Scientist: The target is thioredoxin from Ruminiclostridium sufflavum: MPVRITENNFKQEILQSRIPVLVEFFTDGCVTCKKFSPLLAEIEEEFKGRVRVYKINANINEKLVAEYTILSAPSLLFFSSGKEIERKTGIYAKEQIAETLNKILEESK

The starting binder is a nanobody: QVQLQESGGGLVQAGGSLRLSCAVSGIPIITYNMYWYRQAPGKQRELVAIIADNGTPAYADSAKGRFTISRDNTKNTVYLQMDNLKPEDTAVYYCNARRLRRDYWGQGTQVTVSS

The predicted pose of the binder on its target:
């Protein structure tokens, strides 16, 4: 189950991570986000030790929402070496997300 | 050689409409997230709309209900339909294509909305 992070530990957990990070921005009451949650947990298990997977509640982390210009939920942001390098807005299949993560890992080597 | 070329800008009265186009060569946009940004004089560049590679659009609050982003992958072109234009929409509008570490920008097209 992906851990929730906030503005307080964003820098440490995401920007200073030595491995790629996948972050979901979600909102309270987002039906699509709730349906997506099991898929995100499967991705976390598949990439355990190679990619960190986190969630951020957009309702209570307004500074991050503004800084990263989060226009809708769910939004998936992919970080490598402290920088956002890819974003997926809306619904994607597990295989599409995994393919993207594999490409990020391959390019990082 | 990747090129993004915006067109369709110009001078329009408040309440009017414009349709911006971004013709792309050198990459197939079908795998790219496509963006429209704008920058008014003396202001920071701001995101106006996204159309994701799966076709999902998203809009900044200032654009919701008035602007529509779309893509035509067969023509390798992205559009921004702007309706009910207001003087505060005056800016240079930029097209942006992004995939992983690839990030390409157009040169921009001026939109001026007079009262």
């Amino acid at each position: 189950m992906p851990v929730r992070i906030t503005e307080n530990n964003f820098k440490q957990e995401i920007l200073q991570s030595r491995i790629p990070v996948l972050v979901e921005f979600f909102t309270d009451g987002c039906v699509t986000c709730k349906k997506f949650s099991p898929l995100l947990a499967e991705i976390e298990e598949e990439f355990k030790g190679r990619v960190r997977v986190y969630k951020i509640n957009a309702n209570i982390n307004e500074k991050l929402v503004a800084e990263y210009t989060i226009l809708s939920a769910p939004s998936l942001l992919f970080f490598s070496s402290g920088k956002e390098i890819e974003r997926k807005t809306g619904i994607y299949a597990k295989e599409q997300i995994a393919e993207t993560l594999n490409k990020i890992l391959e390019e990082s080597k | 050689q990747v090129q993004l070329q915006e067109s369709g800008g110009g001078l329009v009265q408040a309440g009017g409409s414009l349709r911006l186009s971004c013709a792309v060569s050198g990459i197939p946009i079908i795998t790219y997230n496509m963006y429209w940004y704008r920058q008014a004089p003396g202001k920071q560049r701001e995101l106006v709309a996204i159309i994701a590679d799966n076709g999902t659009p998203a809009y900044a609050d200032s654009a919701k209900g008035r602007f529509t982003i779309s893509r035509d992958n067969t023509k390798n072109t992205v559009y921004l339909q702007m309706d009910n234009l207001k003087p505060e929409d005056t800016a240079v509008y930029y097209c942006n294509a992004r995939r992983l570490r690839r990030d390409y920008w157009g040169q921009g097209t001026q939109v001026t909305v007079s009262s």

Where do they meet?

Colleague: The structures and binding effects here are all computed predictions, with no measurements behind them. Numbering is sequential along each chain, not by an antibody scheme. The binder's CDR3 lies against the target's strand at Ile85 and Glu86 and the helix bearing Lys103, Ile104 and Glu107. CDR1 meets the target's Arg87, CDR2 reaches its loop residues Leu71, Ile91 and Tyr92, and framework Leu47 rests on its Thr69 and Leu71.

Scientist: Take the binder's isoleucine 50 to leucine, in CDR2, where it touches the target's Leu71. Is this mutant at least as good as the start?

Colleague: Yes, it is predicted to surpass it, and becomes the baseline. Leucine keeps Leu71 and adds the target's Thr89, probably because branching farther from the backbone fits this patch better.

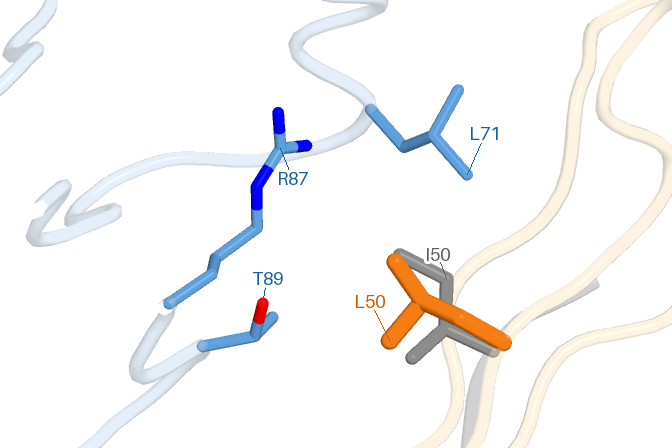
Isoleucine 50 to leucine, with the old side chain gray, the new one orange, and target Leu71, Arg87 and Thr89 blue. Here and below, any dashes link polar atoms that lie close in one sampled model; the text goes by what most predictions agree on, which may be fewer bonds.

Scientist: CDR3's Leu100 makes backbone hydrogen bonds with the target's Ile85 and Glu86, and nestles against Glu86, Lys103 and Ile104. Would leucine 100 to arginine leave binding unaffected?

Colleague: No, predicted binding drops sharply, and no reliable pose emerges. With these neighbors, a long charged side chain may be a poor substitute for compact hydrophobic packing.

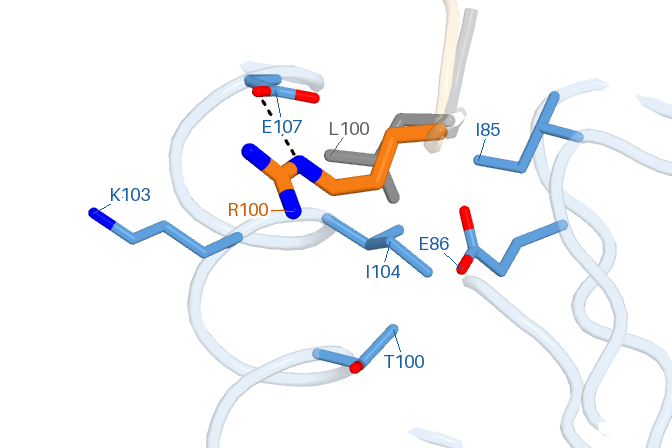
Leucine 100 to arginine, near target Glu86, Lys103, Ile104 and Glu107.

Scientist: CDR2's Asp53 sits near the target's Glu86, salt-bridges Lys88, and both touches and hydrogen-bonds Tyr92. CDR3's Arg101 bonds to the target's Ser80, Ser108 and Glu107 and leans on Ile85. Does aspartate 53 to arginine, with arginine 101 to lysine, favor binding or disfavor it?

Colleague: The pair strongly disfavors it in the predictions, leaving the binder's placement uncertain. Arg53 might repel Lys88, and lysine might not sustain arginine's hydrogen bonds, but their effects cannot be separated.

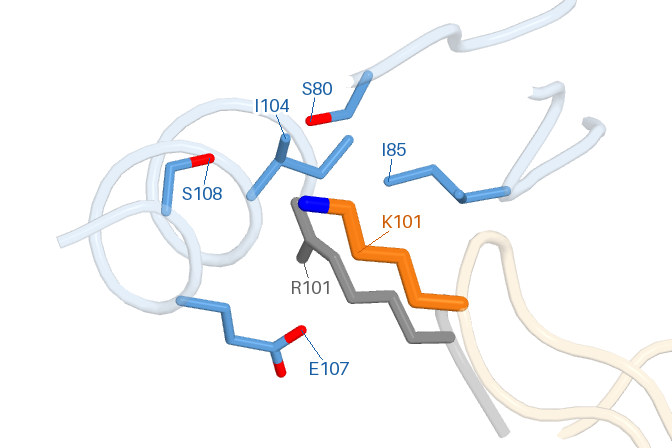
Arginine 101 to lysine, overlaid on the earlier pose, with target Ser80, Ile85, Glu107 and Ser108.

Scientist: Leucine 100 to alanine shortens the side chain lying against the target's Glu86, Lys103 and Ile104. Is that mutant tighter or looser than the baseline?

Colleague: Much looser, as modelled, with no dependable complex. A methyl group probably leaves too much of that space unfilled.

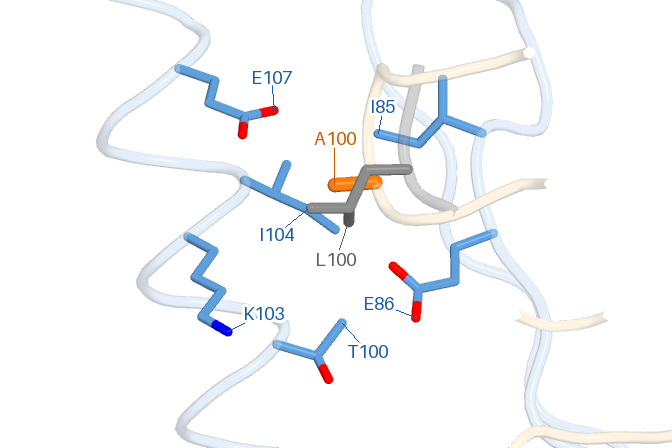
Leucine 100 to alanine, beside target Glu86, Lys103 and Ile104.

Scientist: CDR3's Arg98 has no consistent contact with the target. Is arginine 98 to asparagine bad news for binding?

Colleague: No, the prediction is good news, and we keep the change. Asn98 only grazes the target's Ile85 and Glu86, while the binder's Asn33 loses a hydrogen bond to Glu86. The contacts don't explain the gain.

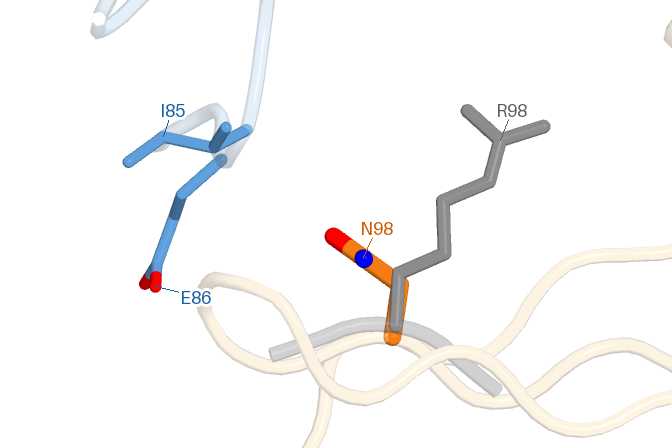
Arginine 98 to asparagine, with target Ile85 and Glu86.

Scientist: CDR2's Asn54 hydrogen-bonds to the backbone of the target's Ile91 and rests on Tyr92. With asparagine 54 to glutamine, should we expect improvement?

Colleague: No, expect a steep decline, with no settled pose. The amide is the same, so the extra carbon probably pushes it out of position for that backbone bond.

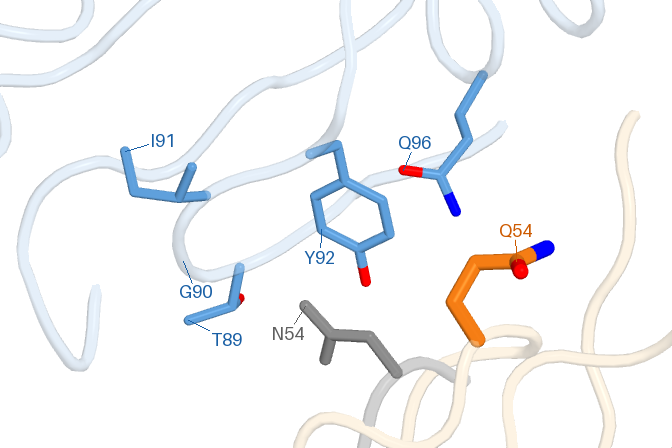
Asparagine 54 to glutamine, near target Gly90, Ile91 and Tyr92.

Scientist: CDR2's Ala58 touches the target's Leu71. I need to at least match the baseline. Does alanine 58 to leucine clear that bar?

Colleague: No, it is predicted to fall far short, and cannot be placed with confidence. Leu71 is a hydrophobic partner, but there may be room here only for something small.

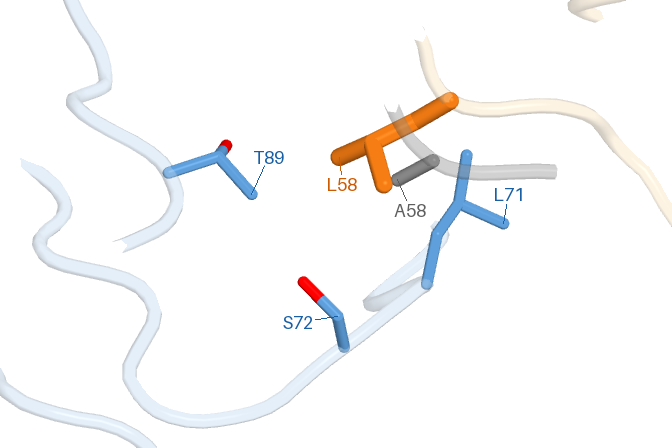
Alanine 58 to leucine, beside target Leu71, Ser72 and Thr89.

Scientist: Back at the leucine against the target's Glu86, Lys103 and Ile104, is it true that leucine 100 to methionine makes no difference?

Colleague: No, computed binding drops. Methionine retains the backbone bonds and helix contacts but stops packing against Glu86, and the binder's Asp53 loses its packing with the target's Tyr92. An unbranched, flexible chain may fill the space less snugly.

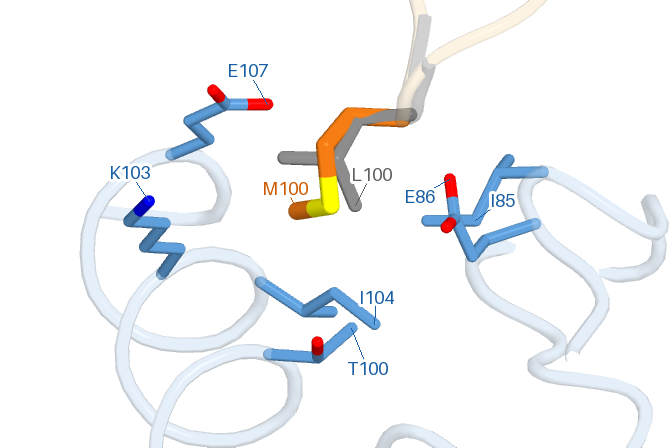
Leucine 100 to methionine, with target Ile85, Glu86, Lys103 and Ile104.

Scientist: Does aspartate 53 to proline, at the residue bonded to the target's Lys88 and Tyr92, help binding or hinder it?

Colleague: It greatly hinders predicted binding. Proline merely brushes Tyr92. Losing the salt bridge and hydrogen bond likely outweighs any relief from repulsion by the target's Glu86, and proline may also distort the loop.

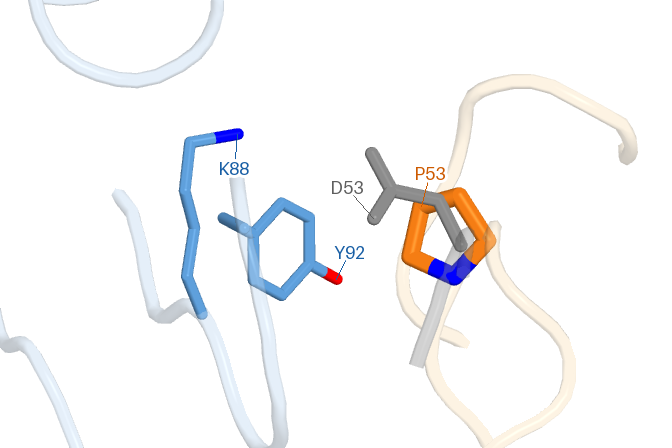
Aspartate 53 to proline, near target Lys88 and Tyr92.

Scientist: Now combine leucine 100 to arginine with arginine 101 to phenylalanine. The leucine lies between the target's strand and helix, while Arg101 contacts its Ser80 and Ile85 and salt-bridges Glu107. Tighter or looser?

Colleague: Tighter, by prediction, and both changes join the baseline. Arg100 takes over the Glu107 salt bridge and runs along the target's Thr100, Lys103 and Ile104, keeping the backbone bond to Glu86 but not Ile85. Phe101 settles against the target's Ser80, Ile85, Ile104, Glu107 and Ser108. The binder's Asn33 regains its Glu86 bond, Asn98 bonds to Ile85's backbone, and Arg99 is no longer near the like-charged Lys103.

Arg100 fares badly in the earlier single mutant, so the two positions may be trading jobs, with phenylalanine now supplying the hydrophobic packing. Asn98, absent from that mutant, could also contribute.

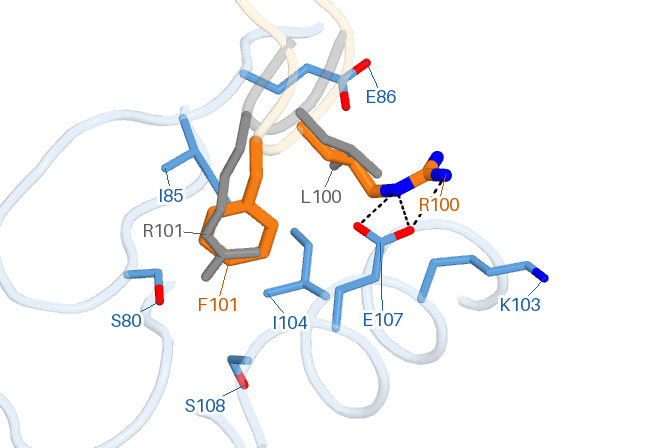
Leucine 100 to arginine and arginine 101 to phenylalanine, with target Ser80, Ile85, Ile104 and Glu107.

Scientist: CDR3's Arg99 now only skims the target's Glu86. Is arginine 99 to tyrosine bad news?

Colleague: Yes, very bad for modelled binding, with no trustworthy pose. So faint a contact doesn't explain that, though the ring may be hard for this loop to accommodate.

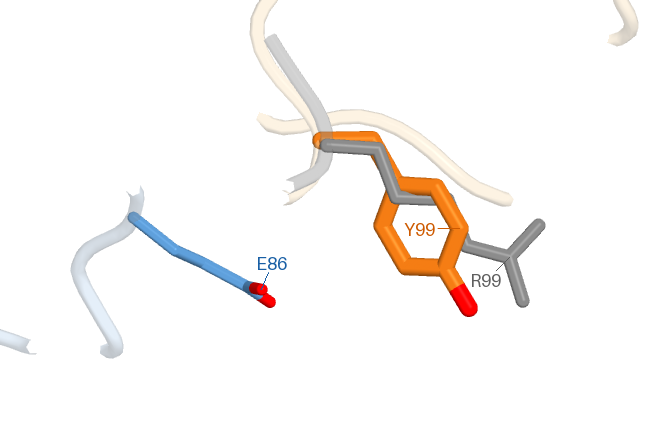
Arginine 99 to tyrosine, near target Glu86.

Scientist: The binder's Arg100 lies along the target's helix and pairs with Glu107. Should we expect arginine 100 to tyrosine to improve things?

Colleague: No, expect a large decline. Tyrosine touches the target's Glu86, Thr100 and Lys103 but gives up Ile104 and Glu107, and the binder's Thr56 loses contact with the target's Thr89. A rigid, neutral ring seems to supply neither leucine's fit nor arginine's salt bridge.

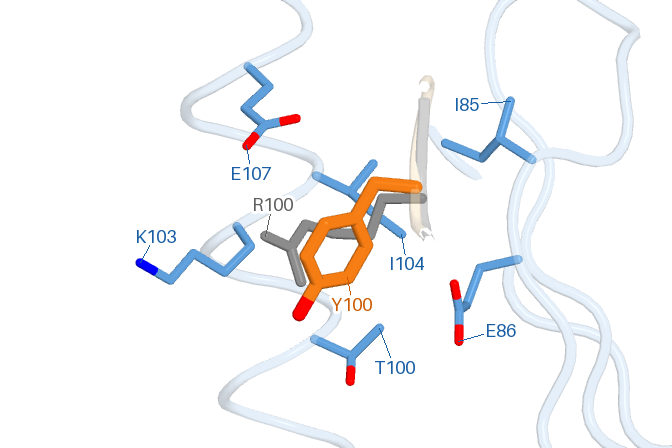
Arginine 100 to tyrosine, with target Glu86, Thr100, Lys103, Ile104 and Glu107.

Scientist: Consider alanine 52 to tryptophan with arginine 100 to lysine. The CDR2 alanine lightly contacts the target's Thr89 and Tyr92, and the arginine holds Glu107. Does this mutant at least equal the baseline?

Colleague: No, it falls far below in the predictions, and its position is unresolved. Tryptophan may crowd the interface, or lysine may cover the helix less well, but neither is examined alone.

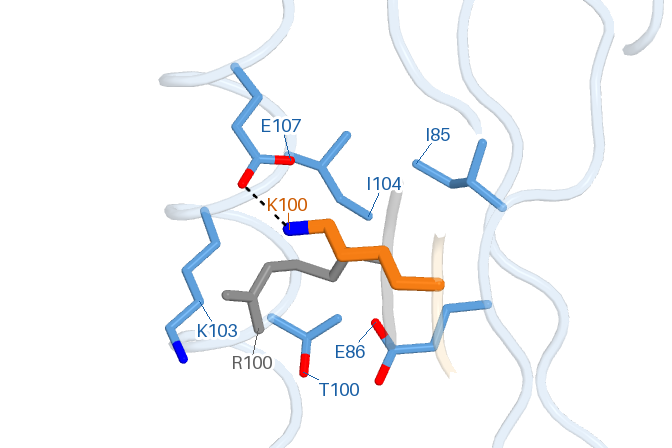
Arginine 100 to lysine, beside target Lys103, Ile104 and Glu107.

Scientist: Would arginine 99 to glutamine, at that glancing contact with the target's Glu86, leave binding as it is?

Colleague: No, predicted binding rises, so this becomes the baseline. Glutamine also just skims Glu86, and the binder's Arg100 now lies near the target's positive Lys103, so the contacts offer no clear reason. Perhaps the loop benefits from shedding a charge while keeping a flexible, polar side chain.

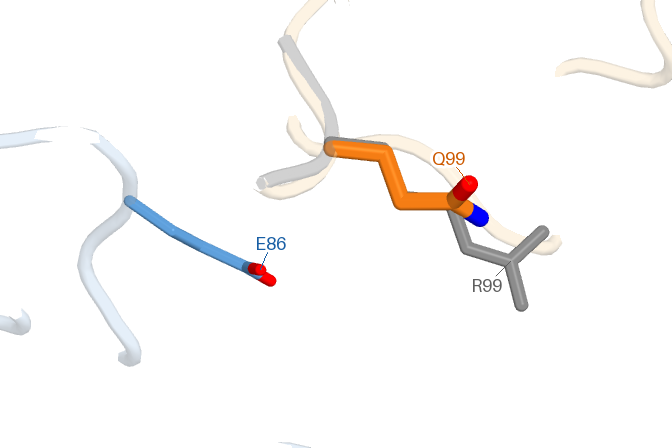
Arginine 99 to glutamine, near target Glu86.

Scientist: CDR1's Tyr35 makes only slight contact with the target's Arg87. Does tyrosine 35 to glutamate favor binding or disfavor it?

Colleague: It heavily disfavors computed binding, and no convincing complex forms despite the opposite charge nearby. The ring may matter for supporting the binder's own structure.

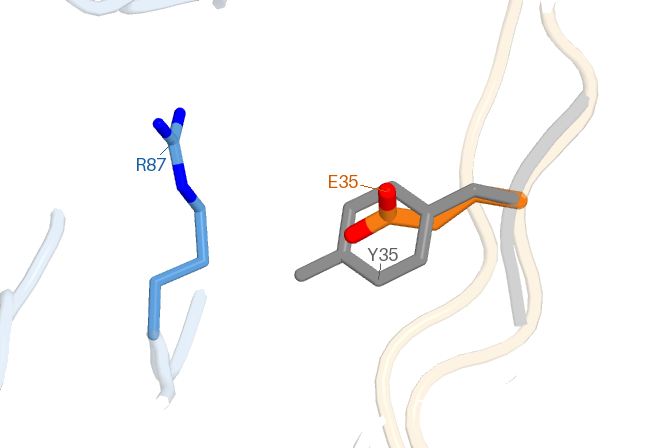
Tyrosine 35 to glutamate, overlaid on the earlier pose, with target Arg87.

Scientist: CDR1's Asn33 hydrogen-bonds to the target's Glu86 and the backbone of Arg87. Does asparagine 33 to tryptophan give a tighter or looser binder?

Colleague: A far looser one is predicted, without a reliable placement. The bulky ring probably cannot reproduce the small amide's bonds so close to the strand.

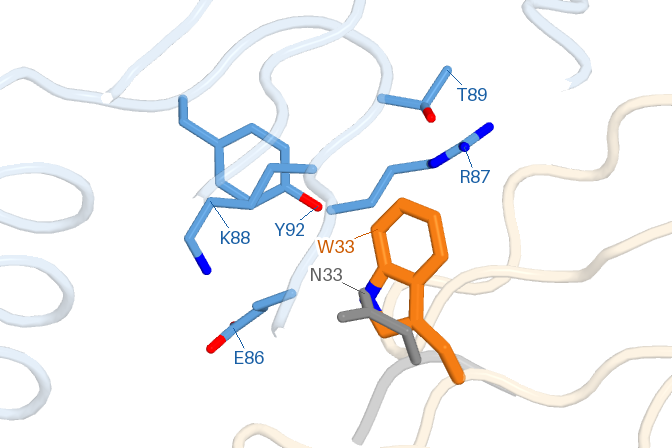
Asparagine 33 to tryptophan, beside target Glu86, Arg87 and Lys88.

Scientist: The binder's Phe101 covers the target's Ser80, Ile85, Ile104, Glu107 and Ser108. Is phenylalanine 101 to glycine bad news?

Colleague: Yes, the predicted loss is large. Glycine makes a backbone hydrogen bond with Ile85, but the ring's contacts vanish and the binder's Arg100 stops packing against Glu107. That suggests the ring both covers hydrophobic surface and steadies its neighbor.

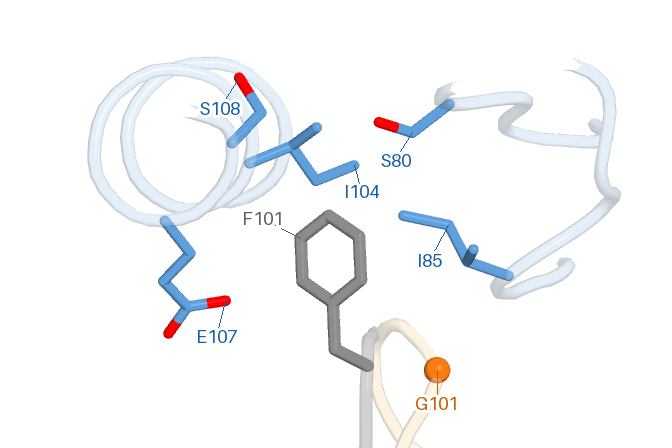
Phenylalanine 101 to glycine, with target Ser80, Ile85, Ile104, Glu107 and Ser108.

Scientist: If we introduce tyrosine 35 to aspartate, where the ring grazes the target's Arg87, should the binder improve?

Colleague: No, expect a severe decline, with the pose again uncertain. Both acids fare poorly, which suggests that losing the ring or placing a negative charge here is costly. The slight target contact doesn't settle which.

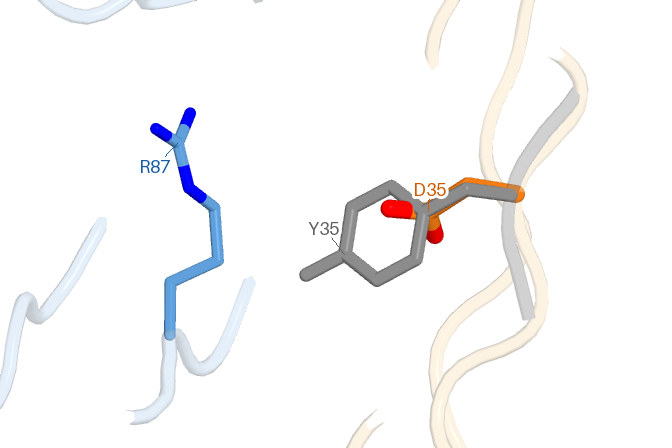
Tyrosine 35 to aspartate, overlaid on the earlier pose, with target Arg87.

Scientist: Which design comes out best overall?

Colleague: The one combining isoleucine 50 to leucine, arginine 98 to asparagine, arginine 99 to glutamine, leucine 100 to arginine and arginine 101 to phenylalanine. It is predicted to bind far better than the start, with a confidently modelled interface.

Its sequence is: QVQLQESGGGLVQAGGSLRLSCAVSGIPIITYNMYWYRQAPGKQRELVALIADNGTPAYADSAKGRFTISRDNTKNTVYLQMDNLKPEDTAVYYCNANQRFRDYWGQGTQVTVSS

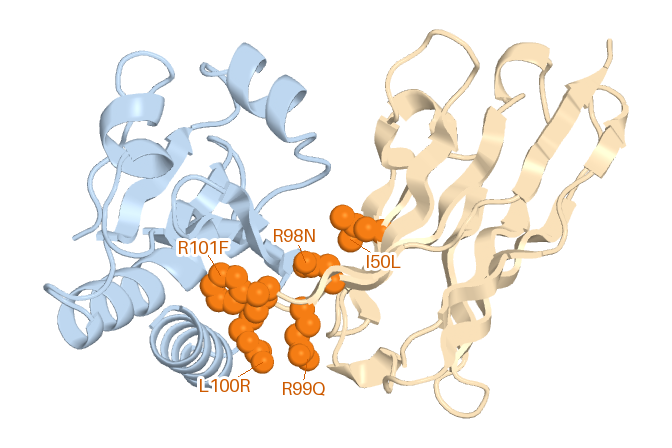
The whole final complex, with the target pale blue, the binder pale orange and the side chains that differ from the start as orange spheres.

Scientist: So what does this target want from a binder?

Colleague: The predictions favor a CDR3 that spans strand and helix, with Phe101 covering the target's Ile85 and Ile104, and Arg100 and Arg102 salt-bridging its Glu107. Treat Arg100 and Phe101 as a pair, preceded by neutral amides at 98 and 99.

They also favor short polar side chains: Asn33 and Asn98 bonding to the target's strand, Asp53 to its Lys88 and Tyr92, and Asn54 to its Ile91 backbone. Around the target's Leu71, they favor a hydrophobic cluster of the binder's Leu47, Leu50 and small Ala58.

They argue against added bulk at binder positions 33, 54 and 58, proline at 53, tyrosine at 99 or 100, stripping the side chain from 100 or 101, and acids in place of Tyr35, even though that tyrosine hardly meets the target.